# A nanobody against a bacterial MmcQ/YjbR protein

The target is a bacterial DNA-binding protein of the MmcQ/YjbR family.

Target sequence: MEEVRVAALSMPKTIEDRPFGEEIVVYRIFDKKGPIFSMISEEKSILNVRVPSDFFEISDTIDGITPLRIWKNWISVDLKTVRRKQEVKDLVYESWYEVAENLPRGKRKLLNLE

Starting nanobody: QVQLQESGGGLVQPGGSLRLSCAASGFTSRSTIDSWVRQAPGEGREWVSSIEVADGIKYYADSVKGRFTIARDNVKNTLYLLMDSLKSDDTAVYYCARFDIVENKASWGQGTQVTVSS

Predicted starting complex, target first:
Amino acid sequence: MEEVRVAALSMPKTIEDRPFGEEIVVYRIFDKKGPIFSMISEEKSILNVRVPSDFFEISDTIDGITPLRIWKNWISVDLKTVRRKQEVKDLVYESWYEVAENLPRGKRKLLNLE
Amino acid sequence: QVQLQESGGGLVQPGGSLRLSCAASGFTSRSTIDSWVRQAPGEGREWVSSIEVADGIKYYADSVKGRFTIARDNVKNTLYLLMDSLKSDDTAVYYCARFDIVENKASWGQGTQVTVSS
């Protein structure tokens, strides 16, 4: 859990938000109107993140990972199964990039991605 | 289990407009993300748009930005997709879908057909 928080808050312009009460922590880019790139339930030990398309296509073959088909390339990660801290951090980092790359050019420029 | 029912699909000419509706039964929590996802014949599912119920934050696929508008009437518990400037590439079955972040649970409607044909 702490590894998710550390990884998320290390990314540019990231804020922590709890729009749904205490159980779910949400990490957004920019502000409380910005896009979500990570959601974590401490109680359920679940991390939801966005992944590259090639990873998404094989995600249903990986223990502890379930594709969420209602958002483009989002997955649910069971942290009781996926326990290696660096793997969890890398999922959070990659999610930030996936979400940021879908922003308008002006917003990507604010993140030094243009 | 939340039940979702789409309506408003149909046949329309290129450049035309449609409004899709999705009625949801039961309680809608603030932890809900409502989405439209479409599937053209012979294709996989393509995400179209989403809205966060709590704060009304909206997301759009690049292919529909500027042409489609997602909206939600929280009193009626109804999700909308306003489609303008329709193209033949927009022809698909459109599903509404709901993800509850707290429950980590997805629900899907039955779909409504949109056909854009000259």

The site consists mostly of target loops, which carry F20 and I24, K33 and P35, K44, and the stretch from L68 to K72. Strands contribute R28, I36, M39, I46, N48 and S76. Numbering is sequential along each chain rather than by an antibody scheme, and all edits are to the binder.

The structures and outcomes are computed, so experiments might show something different.

## The target loops under the three CDRs

The variant S31→G + Y59→R + F99→L is predicted to be damaging. In the starting design, these residues rest against target F20, P35 and the L68/I70 pair, respectively. Losing the aromatic rings may weaken packing, but the variant cannot be placed reliably, so its contacts are unknown.

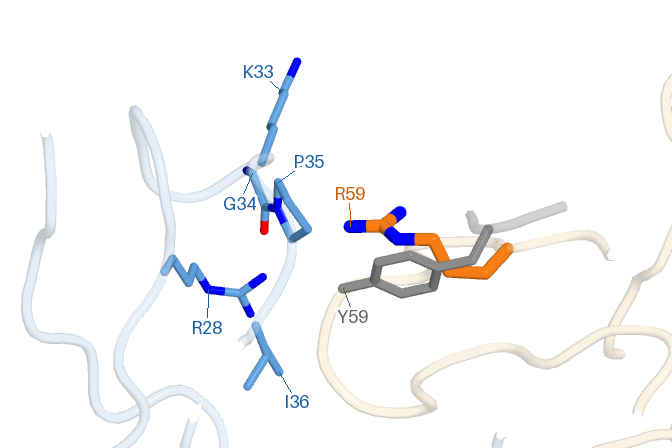
Y59→R beside target R28, P35 and I36, with the old side chain gray, the new one orange and target residues blue. Here and below, any dashes link polar atoms that lie close in one sampled model; the text counts only contacts that most of the models share.

With S31→A + A54→T + A106→I, the modelled interface improves, making this the best design so far, on which variants are built and judged. Binder positions 31 and 54 stay against target F20. In CDR3, A106 only grazes target I70, whereas isoleucine lies against both L68 and I70. That added hydrophobic coverage is a plausible cause, though no variant isolates it.

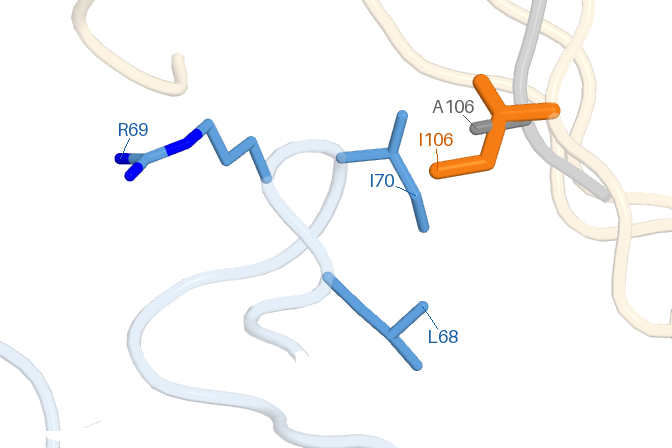
A106→I beside target L68, R69 and I70.

## The strands and the F20 loop

N104→L is predicted to be damaging. This CDR3 asparagine sits against target I46 and hydrogen-bonds to N48 and S76. Leucine keeps the I46 contact and reaches target K44, but its side chain cannot form hydrogen bonds, and the extra packing apparently fails to compensate.

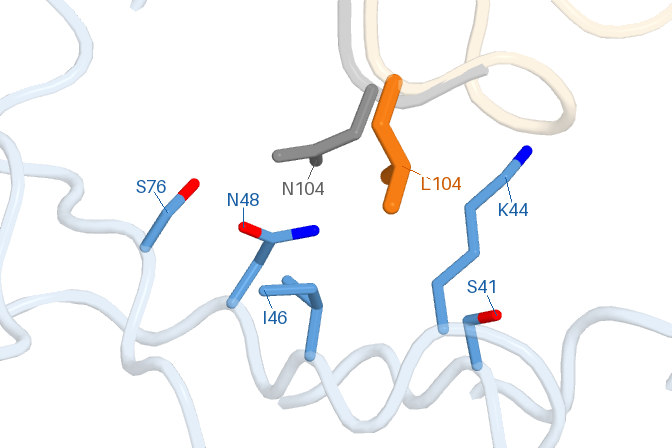
N104→L among target K44, I46, N48 and S76.

The modelled interface deteriorates under A31→W + I33→S + V102→L. Tryptophan makes less contact with target F20 than alanine does. Serine gains a hydrogen bond to target W71 but gives up M39, and leucine meets target I24 while losing the backbone hydrogen bond to K44. Any of these losses could matter.

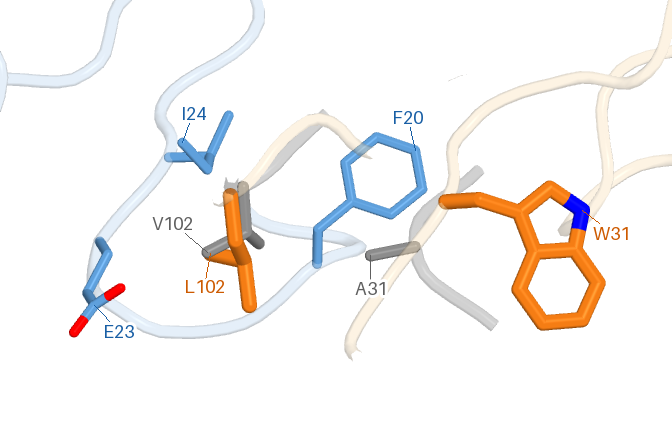
V102→L and A31→W near target F20, E23 and I24.

I101→F + N104→H + I106→M is predicted to be severely damaging. The original CDR3 residues touch target F20, I24 and M39, bond to N48 and S76, and cover L68 and I70. Larger rings may not fit, but no reliable placement is available to explain the result.

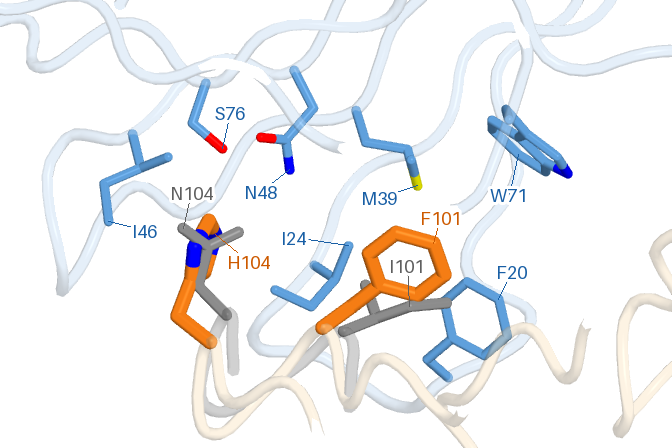
I101→F and N104→H near target F20, M39, N48 and S76.

I101→V alone is predicted to be strongly advantageous and is carried forward. Valine, one carbon shorter, keeps target F20 and I24 and releases M39. Elsewhere, binder I33 gains contact with F20 as T54 loses it, and binder D55 loses its salt bridge to target R28. The smaller side chain may let the loops settle more comfortably, though the contacts alone do not explain so large a gain.

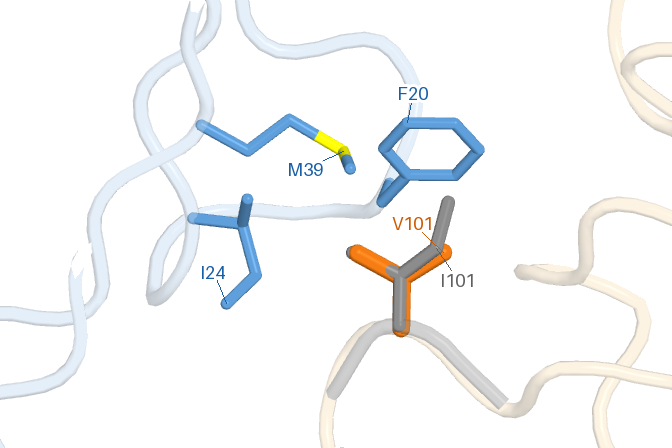
I101→V beside target F20, I24 and M39.

## Around target R28, P35 and K44

T32→A + D34→M + D55→N improves the modelled interface and becomes the best design so far. The two CDR1 positions have little or no target contact before or after. In CDR2, asparagine removes a negative charge near target D17 and only brushes P19 and R28. Relief of repulsion is a reasonable explanation, but that edit is not tested alone.

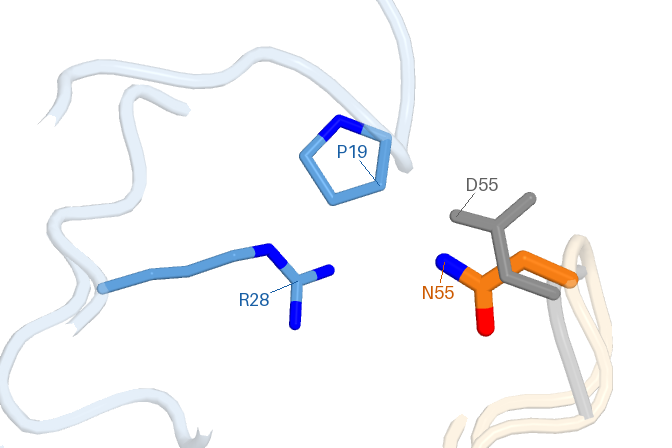
D55→N near target P19 and R28.

Y59→V is predicted to be tolerated, with no clear change, and is not kept. The CDR2 tyrosine lies against target P35 and W71 and hydrogen-bonds to the I36 backbone, while valine scarcely reaches W71. New contacts from binder I33 and I106 to target I70 and R69 may offset the loss.

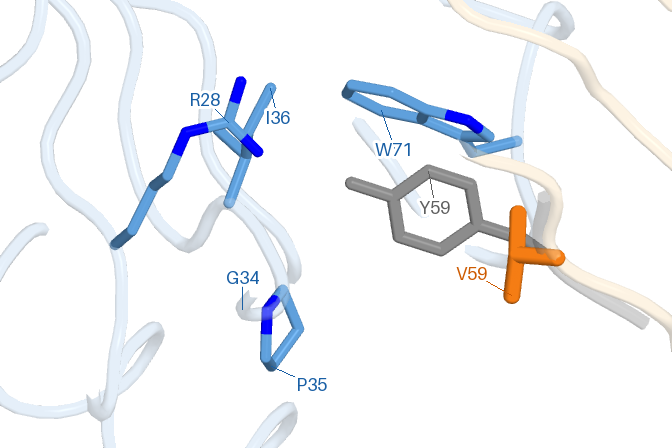
Y59→V near target P35, I36 and W71.

Under I57→F + V102→A + E103→M, the modelled interface deteriorates sharply. Position 57 shifts from target K33 to P35, and position 103 remains at the fringe of K44. Alanine at 102 loses the backbone hydrogen bond to K44, which suggests that the side chain helps position CDR3, although the blame cannot be apportioned.

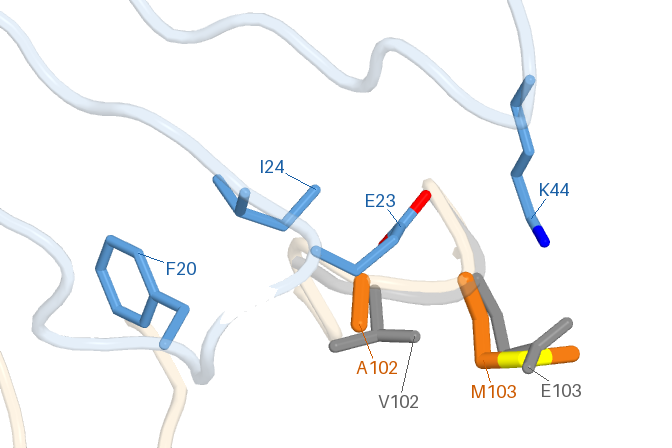
V102→A and E103→M near target F20, E23, I24 and K44.

## The I70/W71 loop and the neighbouring hydrophobic surface

S35→R + S50→F + E103→D is predicted to be highly damaging. Both serines hydrogen-bond to the target I70 backbone, and S50 also bonds to W71. Arginine keeps its bond and adds one to the target R69 backbone, while aspartate forms a salt bridge with K44. However, phenylalanine loses both bonds of S50, and framework W47 loses its bond to I70. The added bulk probably disturbs a closely fitted network.

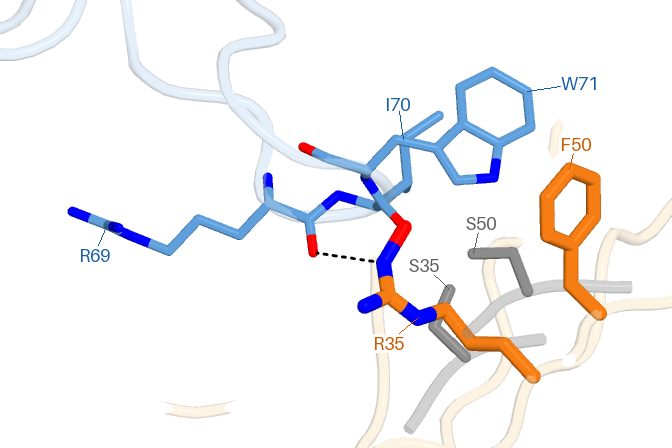
S35→R and S50→F beside target R69, I70 and W71.

With V101→Y, the modelled interface deteriorates greatly. Tyrosine contacts target I36 and M39 instead of F20 and I24, and binder I33 loses both F20 and M39. The ring seems too large for the space valine occupies, consistent with the preference for valine over isoleucine.

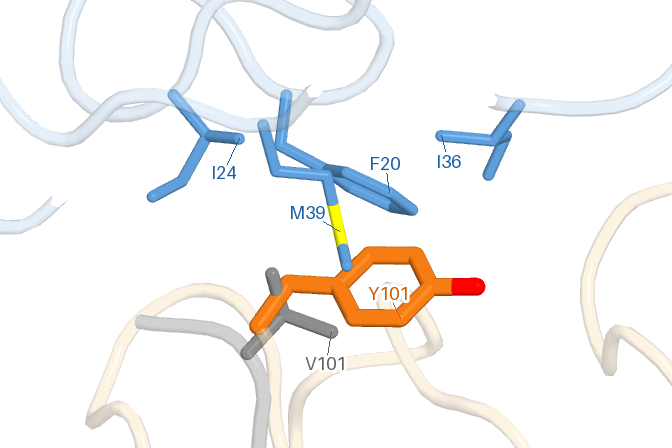
V101→Y among target F20, I24, I36 and M39.

The combination S35→D + S50→D + Y59→H is predicted to be damaging. Binder positions 35, 47 and 50 all lose their hydrogen bonds to the target I70 backbone, though D35 gains one to W71. Histidine bonds to the backbone of target K33 in place of I36. Charged aspartate cannot donate a hydrogen bond as serine does and is costly to bury, which may explain the result.

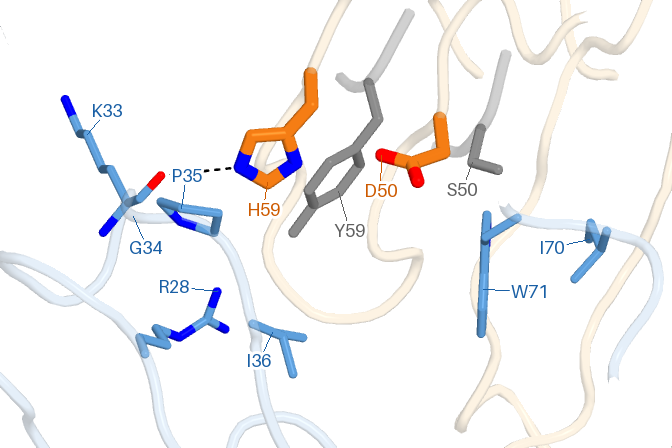
Y59→H and S50→D near target K33, I36, I70 and W71.

E52→Y + Y59→W + V102→M makes the modelled interface deteriorate markedly. Tyrosine keeps target I36 and reaches W71, but gives up F20 and the salt bridge to R28. Tryptophan finds no steady contact, and methionine trades the backbone bond to target K44 for packing against F20 and E23. The lost polar pairings are plausible contributors.

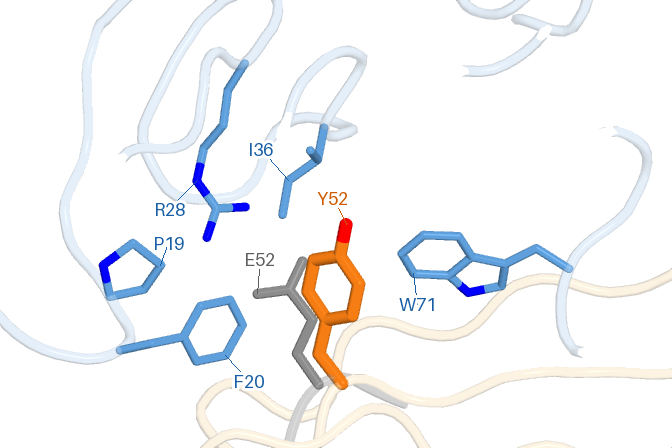
E52→Y among target F20, R28, I36 and W71.

I33→W + F99→W + I106→Y is predicted to be very damaging. Position 33 leaves target F20 and M39 for I70, W99 extends to M39 and N48, and Y106 retains L68 and I70. Binder S50 loses its hold on both I70 and W71, suggesting that the larger rings together displace this loop.

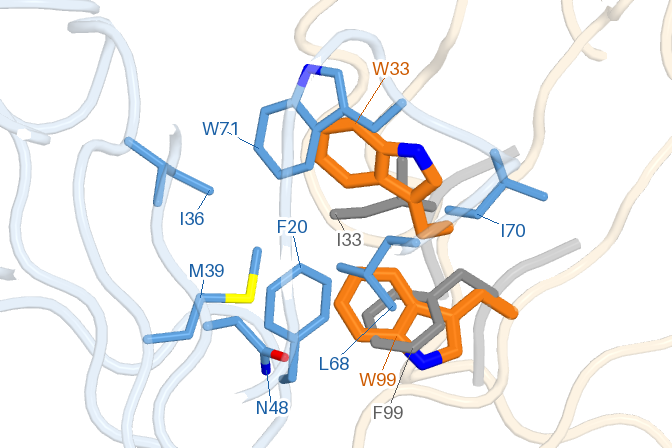
F99→W and I33→W among target F20, M39, L68, I70 and W71.

## From the P19 rim to W71

The modelled interface is essentially unchanged by T54→S + K58→T + K105→E, which is not carried forward. Serine preserves threonine's hydrogen bond to the target P19 backbone, and positions 58 and 105 have no lasting target contact either way. At target K44, a new salt bridge from binder E103 may balance the lost V102 backbone bond.

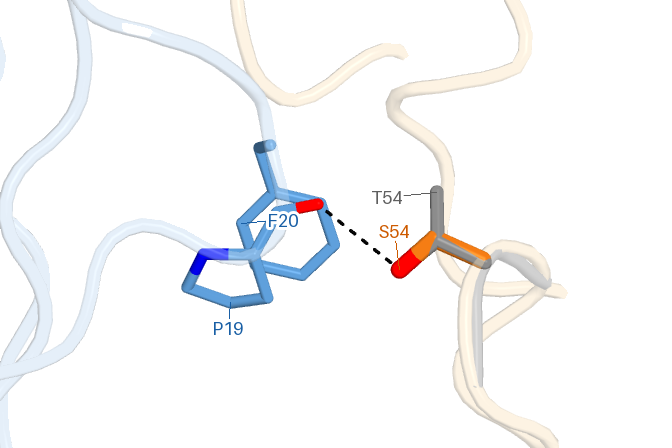
T54→S beside target P19 and F20.

I33→Y + S50→L + V101→I is predicted to be damaging. Tyrosine keeps target F20, M39 and W71, while leucine lies against I70 and W71 without serine's hydrogen bonds. Isoleucine regains target M39, reversing an edit that is strongly favored on its own, so it probably contributes.

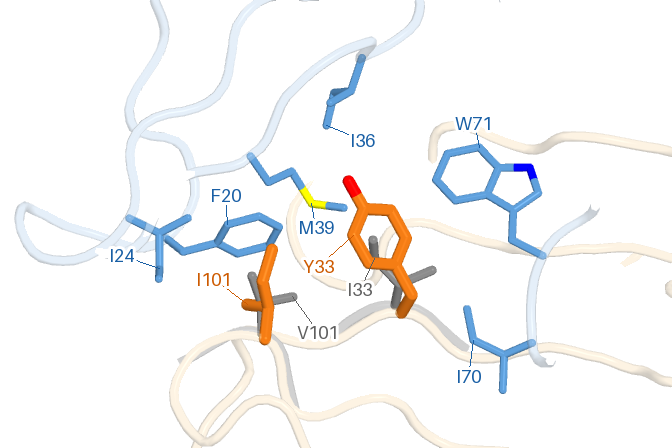
I33→Y and V101→I among target F20, I24, M39 and W71.

## The whole interface

The best design overall carries S31→A + T32→A + D34→M + A54→T + D55→N + I101→V + A106→I. Its interface is modelled with confidence and is predicted to be far better than the starting one.

Final nanobody: QVQLQESGGGLVQPGGSLRLSCAASGFTSRAAIMSWVRQAPGEGREWVSSIEVTNGIKYYADSVKGRFTIARDNVKNTLYLLMDSLKSDDTAVYYCARFDVVENKISWGQGTQVTVSS

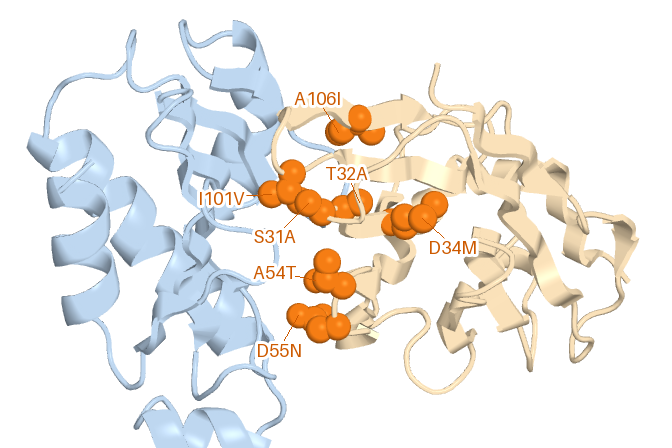
The final complex, with the target pale blue, the binder pale orange and side chains that differ from the start as orange spheres.

The predictions favor moderately sized hydrophobic side chains over the target's nonpolar patches: binder V101 on F20 and I24, I33 across F20, M39 and W71, and F99 with I106 on L68 and I70. The evidence is clearest at 101, where valine outperforms both isoleucine and tyrosine.

They also favor specific polar partners, most directly binder N104 for target N48 and S76. Combined edits suggest keeping the small donors S35 and S50, alongside W47, at the target I70 backbone, an acidic residue at 52 opposite R28, valine at 102 beside K44, and a neutral residue at 55 near D17. Binder positions 54, 58, 59 and 105 tolerate some change. The models argue against adding large rings to the centre of the interface, placing charges against the I70/W71 loop, and trading established hydrogen bonds for extra packing.